Designing a minibinder against a Paenibacillus YbjN domain-containing protein

This site asks a binder to satisfy two kinds of surface at once. One is helical, with aromatic and aliphatic side chains beside polar ones. The other consists of glycine-rich strands and a loop, where exposed backbone is much of what there is to grip. The binder, 91 residues long, meets them mainly with its second and third helices. All structures and effects described here are model predictions, untested by experiment.

Target: MNSMEQFKKGLNERGVSMEVTHSEDDLVYFRKREGLNNGGVVTIVVGFSANTNIDVRIFDIALITNPLKKEAVLNLINELNVTYRYAKFALSDDGGVFVGYSMMDQDTDITDYLFAMLSMLLEAVSDEYPKFMKLQWS

Starting binder: DDIDDVDLSGITVEDFEEAFKALKKAADEDPDDEALEEAVAILGELIDQAKNRGVDDTDILSKSMRGILKYLKKEGKDDALDEVLKVLRRR

Modelled complex:
């Protein structure tokens, strides 16, 4: 059973539903909209690349399209990347803020580890989301 | 008061707009309160998501409003929390 199938089994065992998309080149994405304890709504994506990489990402943290705010959002992102050891916050070209954790696929069952990393990212996002919202809507 | 017991069944985007008005009023009366400013911004984002990006499923709206109530409680904003609760009870 490969890592993707083990993760799918792990979702089942936890009673968690995620939308599954099969893309070109044998990429498989698990997607779920998730509510934070502060009211924020974000999108979880867990991706399994054909033979090398697993990506745990949280999208829709913020949308910063005002160019006058670009320096401020990049400074916040840099501060967070200094703070968090295993999380990479980033600003995409369209102004979307996301966070990710990437790893190489393993021969062992890493499902519990993937859920632990997802939990860590959700906690980080929950803690920092109000700062991004203040910036976005200021 | 247990935030988990608040009845949010049938909650609508219009309920979020009324809650936003109440919370914004509280934030305007205390403009140095960062937590109130942040909560207003979160509510504004949720309204925008529901109106403009299709994030308006009742289950999402219920969870989001409960999250706002929990955030206000956690930050010690009891007066603002009470005003939002009044809005929700009137629906």
């Amino acid at each position: 059973m490969n890592s993707m199938e083990q993760f799918k089994k792990g979702l089942n065992e936890r009673g968690v539903s995620m939308e599954v998309t099969h893309s070109e080149d044998d990429l498989v994405y698990f997607r779920k909209r998730e509510g934070l304890n502060n009211g924020g709504v974000v999108t979880i994506v867990v991706g399994f690349s054909a033979n090398t990489n697993i990506d745990v990402r949280i999208f829709d943290i913020a949308l910063i399209t005002n160019p006058l705010k670009k320096e401020a959002v990049l400074n916040l992102i840099n501060e967070l990347n200094v703070t968090y050891r295993y999380a990479k916050f980033a600003l995409s070209d369209d102004g979307g803020v996301f966070v990710g954790y990437s790893m190489m696929d393993q021969d062992t069952d890493i499902t519990d580890y993937l859920f632990a990393m997802l939990s860590m990212l959700l906690e980080a996002v929950s803690d920092e989301y109000p700062k991004f919202m203040k910036l976005q809507w200021s | 008061d247990d935030i988990d017991d608040v009845d949010l069944s049938g909650i609508t985007v219009e309920d979020f707009e009324e809650a936003f008005k109440a919370l914004k009023k509280a934030a305007d009366e205390d403009p140095d309160d960062e937590a109130l400013e942040e909560a207003v911004a979160i509510l504004g984002e949720l309204i925008d998501q529901a109106k403009n990006r299709g994030v308006d499923d009742t289950d999402i709206l219920s969870k989001s409003m409960r999250g706002i109530l929990k955030y206000l409680k956690k930050e010690g904003k009891d007066d603002a929390l009470d005003e939002v609760l009044k809005v929700l009870r009137r629906r």

Substitutions always refer to the binder. Each mutant is compared with its parent, the best design up to that point.

1. A41P/D48Q is predicted to be neutral, and the parent stays. P41 still rests against target M133 and W137, and Q48 against W137, although proline usually strains a helix. Binder E34 and E38 lose target K134, while binder Q49 and R53 gain polar contacts along the strands, which may compensate.

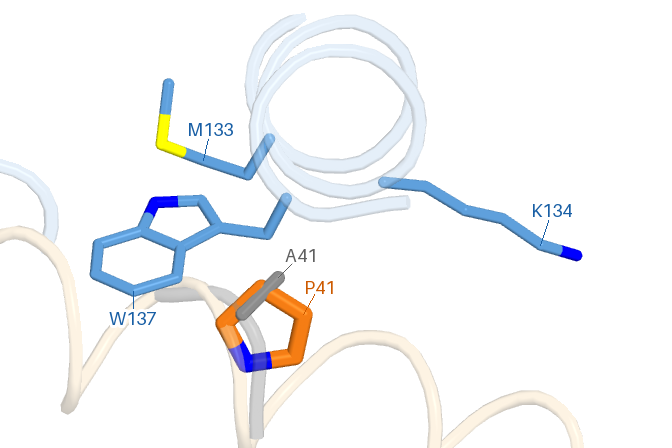
A41P near target M133, K134 and W137, with the old side chain gray, the new one orange and target residues blue. Only one of the repeated predictions is pictured each time, with dashes for its possible hydrogen bonds; the text counts only contacts that most of the models share.

2. V55R/I68A lowers predicted affinity and is dropped. Binder V55 lies against target R33; arginine gains a salt bridge to target D60 but brings its positive charge close to R33. A68 gives up most of isoleucine's contact with target G39. Either repulsion or lost packing could be responsible.

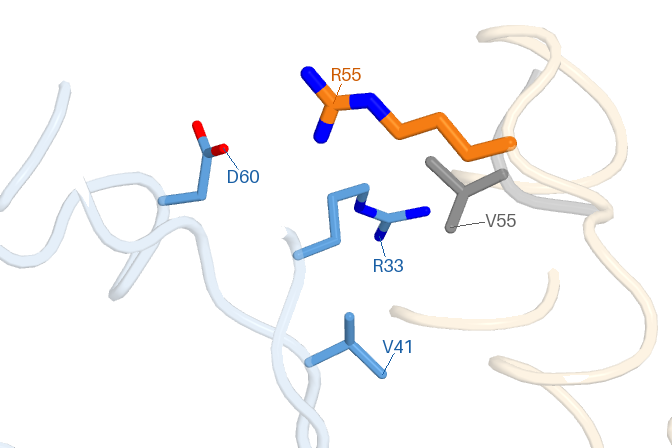
V55R with target R33, V41 and D60.

3. I42R/E45M is predicted to be strongly deleterious and is discarded. In the parent, I42 nestles among target N38, G39, Y129, P130 and M133, while E45 hydrogen-bonds to target Q136 and W137. The mutant cannot be placed reliably, so crowding by arginine and loss of those bonds are only possible explanations.

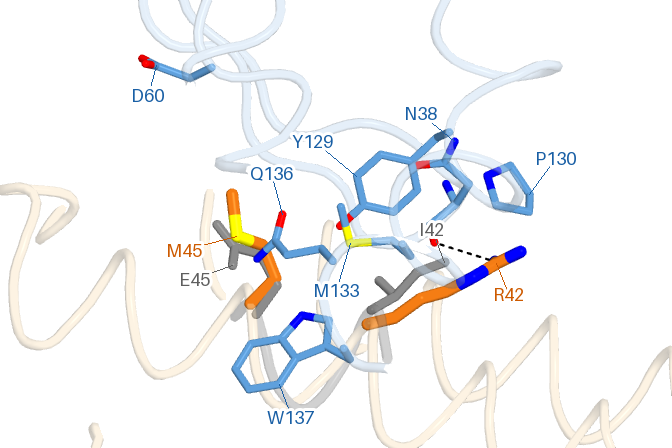
I42R/E45M with target N38, Y129, M133, Q136 and W137.

4. With E38Q/E45L, the modelled interaction gets much weaker, so the parent remains. Q38 touches target P130 and M133 instead of P130 and K134. L45 keeps M133 but loses Q136 and W137, to which its side chain cannot hydrogen-bond. Binder I42 also slips off target P130, suggesting that the helix sits differently.

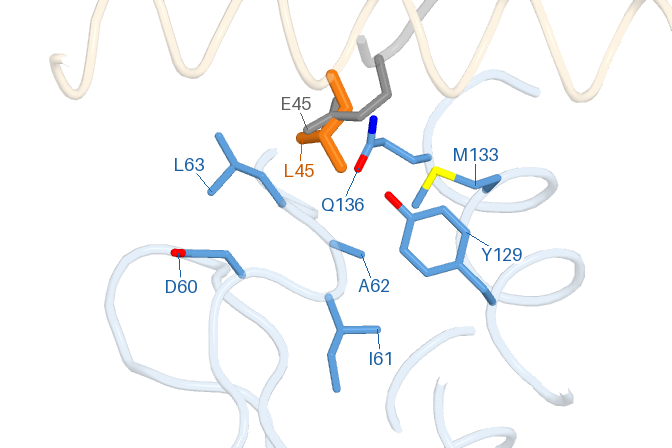
E45L with target L63, Y129, M133 and Q136.

5. Q49A/S64T underperforms severely in silico and is set aside. The parent's Q49 only grazes target V41 and Y129, whereas S64 hydrogen-bonds to the backbone of target G39. Threonine's extra methyl may fit poorly so close to the backbone, but no dependable binding geometry emerges to confirm this.

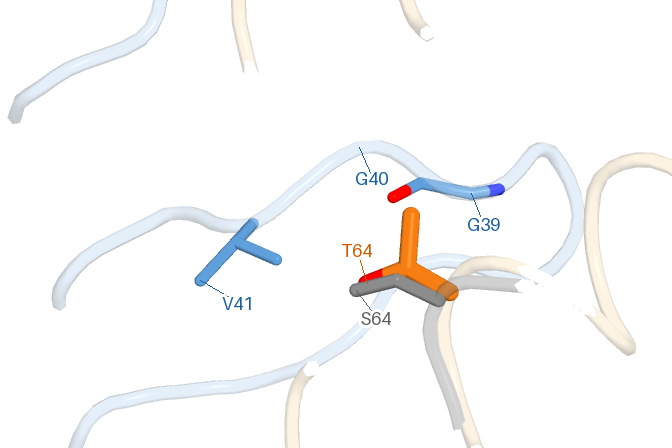
S64T, laid onto the parent's pose, with target G39, G40 and V41.

6. For E38L/I42H/K63W, the predicted effect is strongly negative, and none is kept. The mutant puts a polar ring in place of the central isoleucine, changes a neighbor of target P130 and K134, and removes the lysine that pairs with target E34. Its placement is too uncertain to apportion blame.

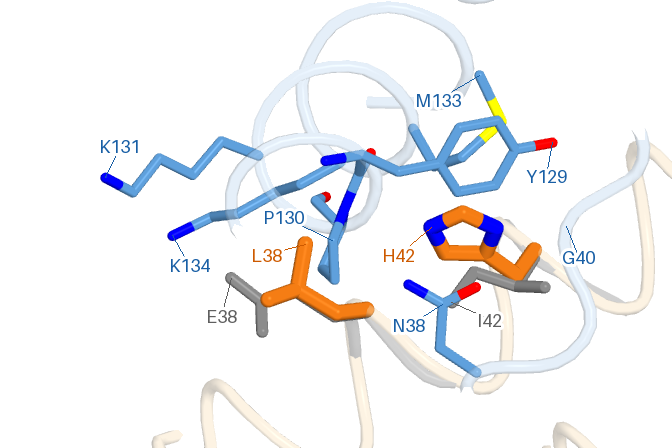
E38L/I42H, laid onto the parent's pose, with target N38, Y129, P130, M133 and K134.

7. E38A/I60L increases predicted affinity and becomes the parent. A38 still contacts target P130 and K134, so these contacts need no glutamate. L60 keeps isoleucine's partners, target R33 and V41, and binder S64 settles against target G39. Both new residues favor helices, which may help, but the similar contacts do little to explain the gain.

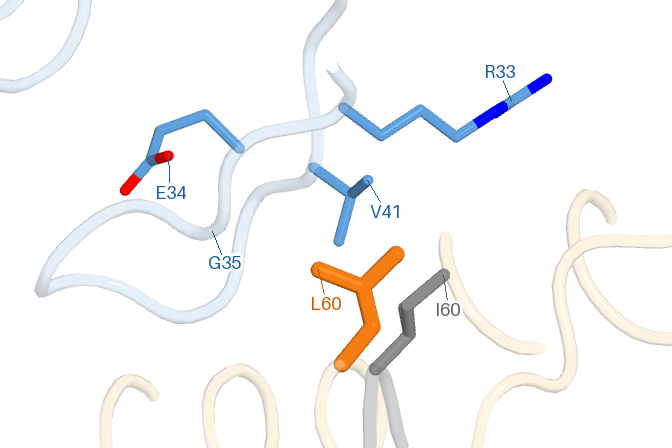
I60L with target R33, E34, G35 and V41.

8. E37D/L46R/K70R leaves predicted affinity essentially unchanged and is not adopted. The shorter D37 scarcely reaches target K134, R46 lies against target V41 as leucine does, and position 70 remains marginal to target N37. Arginine's aliphatic stem can apparently stand in for leucine here.

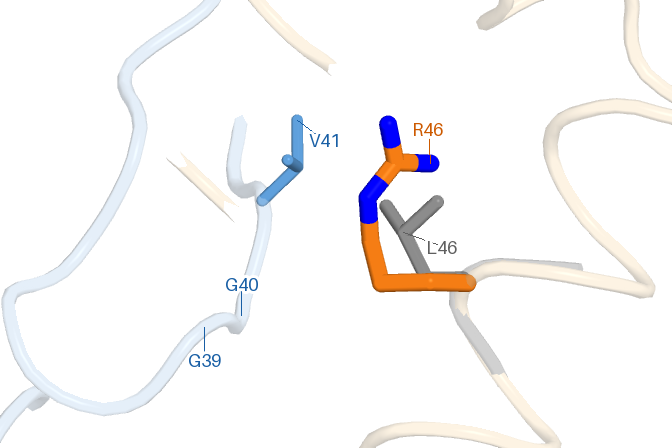
L46R with target G39, G40 and V41.

9. Predicted affinity decreases sharply with E45M/V55I/L60I, leaving the parent in place. M45 preserves contact with target M133 and W137 but forms neither of glutamate's hydrogen bonds. I55 still meets target R33, while I60 loses it and keeps only V41. Binder I42 again leaves target P130. The pattern suggests that nonpolar contact alone is insufficient at 45, though the other substitutions may contribute.

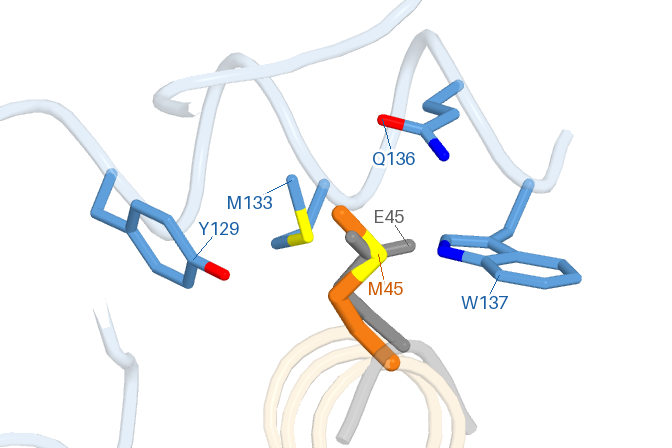
E45M with target Y129, M133, Q136 and W137.

10. I42L/D48K/I68M makes the modelled interaction far weaker and is rejected. The original residues contact the target's Y129/P130/M133 patch, W137 and G39, respectively, and the mutant has no trustworthy pose. Even leucine's different branching might disturb the fit at 42, but it is not tested alone.

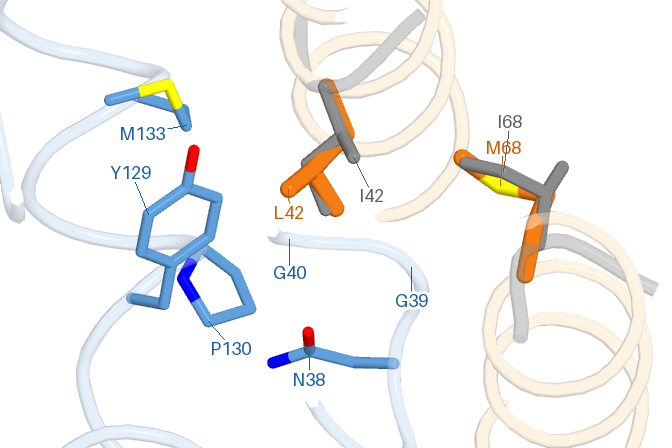
I42L/I68M with target N38, G39, Y129, P130 and M133.

11. The predicted effect of E34S/E45K/L60I is strongly negative, and the parent stands. S34 trades a salt bridge to target K134 for a hydrogen bond, and I60 exchanges target R33 for target E34. K45 abandons target Q136 and W137, bonding instead to Y129 and the D60 backbone. Binder I42 loses target P130, and binder D48 loses W137. Which partners position 45 reaches may matter more than polarity alone.

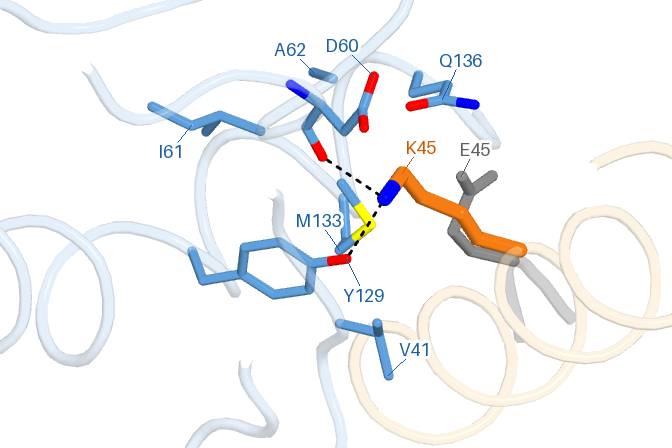
E45K with target D60, Y129, M133 and Q136.

12. E45N/S62A/I68H outperforms the parent in silico and replaces it. N45 retains the hydrogen bonds to target Q136 and W137 and adds one to Y129, plausibly because its amide both donates and accepts. H68 exchanges contact with target G39 for a hydrogen bond to the N38 backbone, while binder S64 loses its bond to G39. Position 62 has no persistent target contact before or after. The new bonds may explain the gain, but no substitution is isolated.

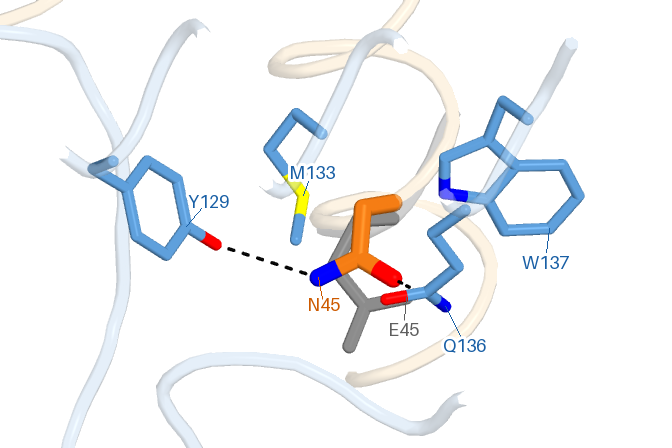
E45N with target Y129, M133, Q136 and W137.

13. E34L/L60Y/G67A is predicted to be highly deleterious and goes no further. L34 cannot form the salt bridge to target K134. Y60 hydrogen-bonds to the backbone of target E34 and G35 but loses R33, and A67 remains barely in contact with the target loop. Binder K63 loses its salt bridge to target E34, and binder I42 and S64 leave target G39, perhaps displaced by the bulky tyrosine.

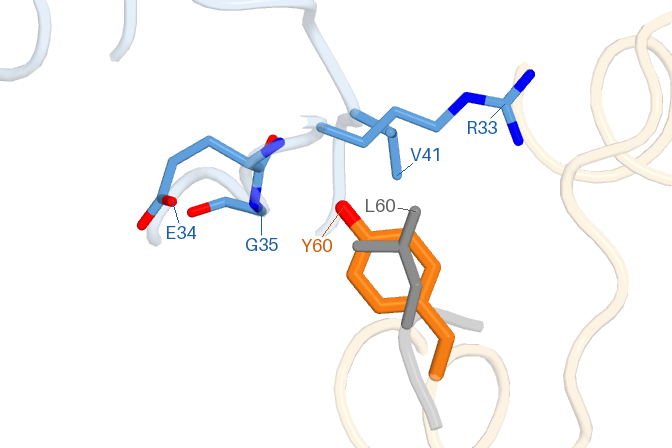
L60Y with target R33, E34, G35 and V41.

14. With E34D/S64A, the predicted effect is neutral, so the parent is retained. D34 keeps the salt bridge to target K134, and A64 lies against target G39 as serine does, suggesting that the hydroxyl is dispensable in this parent. Target W137 loses binder N45 and D48 but gains binder F20 and V40, a possible compensation.

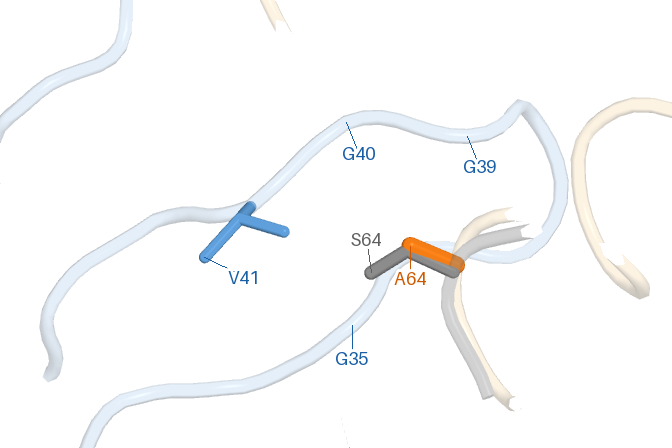
S64A with target G35, G39, G40 and V41.

15. V55D/G67N weakens the modelled interaction and is not carried forward. Aspartate loses valine's contacts with target R33 and V41, despite its charge complementing R33. Unlike glycine, N67 hydrogen-bonds to the backbone of target L36 and rests against N37. However, binder I42 loses target G39 and binder N45 loses target W137. These losses appear to outweigh the new bond.

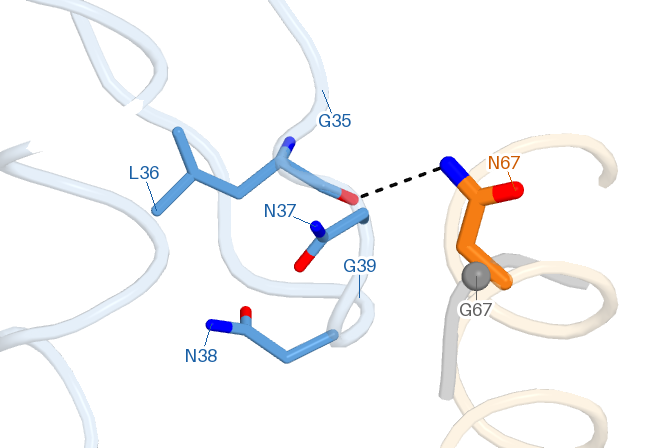
G67N with target L36, N37, N38 and G39.

16. E34D/G44A performs on a par with the parent in silico, and the parent stays. This time D34 hardly reaches target K134, while A44's methyl meets target W137, which glycine only brushes. The changes may offset each other, or both may matter little.

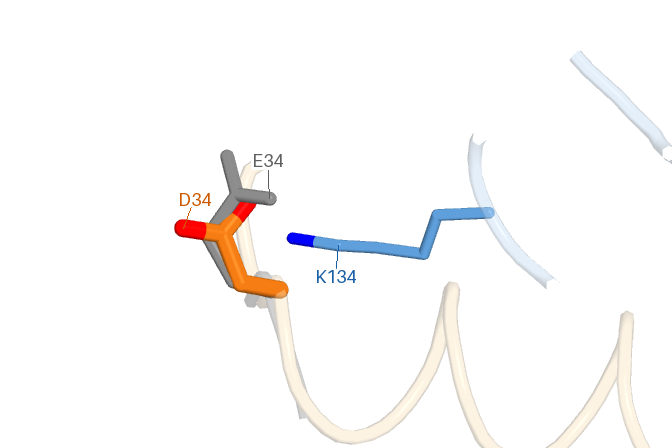
E34D with target K134.

The best design is mutant 12, which carries E38A/E45N/I60L/S62A/I68H. It outperforms the starting binder in silico, and its interface is modelled with confidence.

Final binder: DDIDDVDLSGITVEDFEEAFKALKKAADEDPDDEALEAAVAILGNLIDQAKNRGVDDTDLLAKSMRGHLKYLKKEGKDDALDEVLKVLRRR

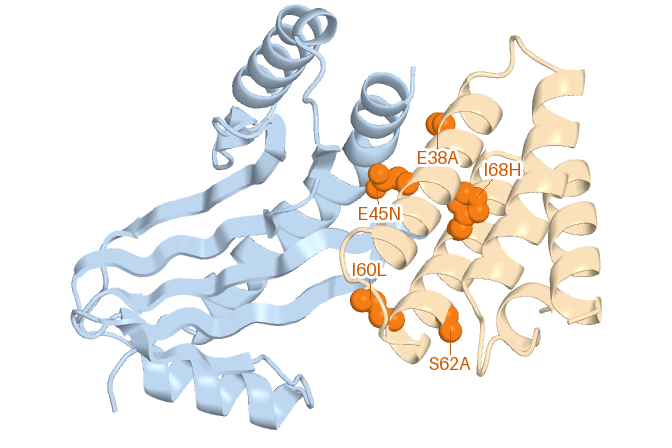
The final complex, with the target pale blue, the binder pale orange and side chains that differ from the start as orange spheres.

Because substitutions come in groups, the preferences at individual positions are inferences. Against the target's helical face, the predictions favor isoleucine at binder position 42, spanning target G39 and P130, and a compact hydrogen-bonding residue at 45. Asparagine there reaches target Y129, Q136 and W137. Alanine suits binder position 38, and an acidic residue at 34 complements target K134, though that salt bridge can lapse without a predicted cost.

Along the strands and loop, the predictions favor binder V55 and L60 against target R33 and V41, binder K63 opposite target E34, serine or alanine at 64 beside target G39, and histidine at 68 bonding to the target N38 backbone. Binder positions 37 and 46 appear more tolerant.

The choices to avoid are those seen only in mutants with lower predicted affinity: replacements for I42, methionine, leucine or lysine at 45, a charge at 55, tyrosine at 60 and threonine at 64. A new hydrogen bond or salt bridge seems a poor trade when existing packing is lost with it.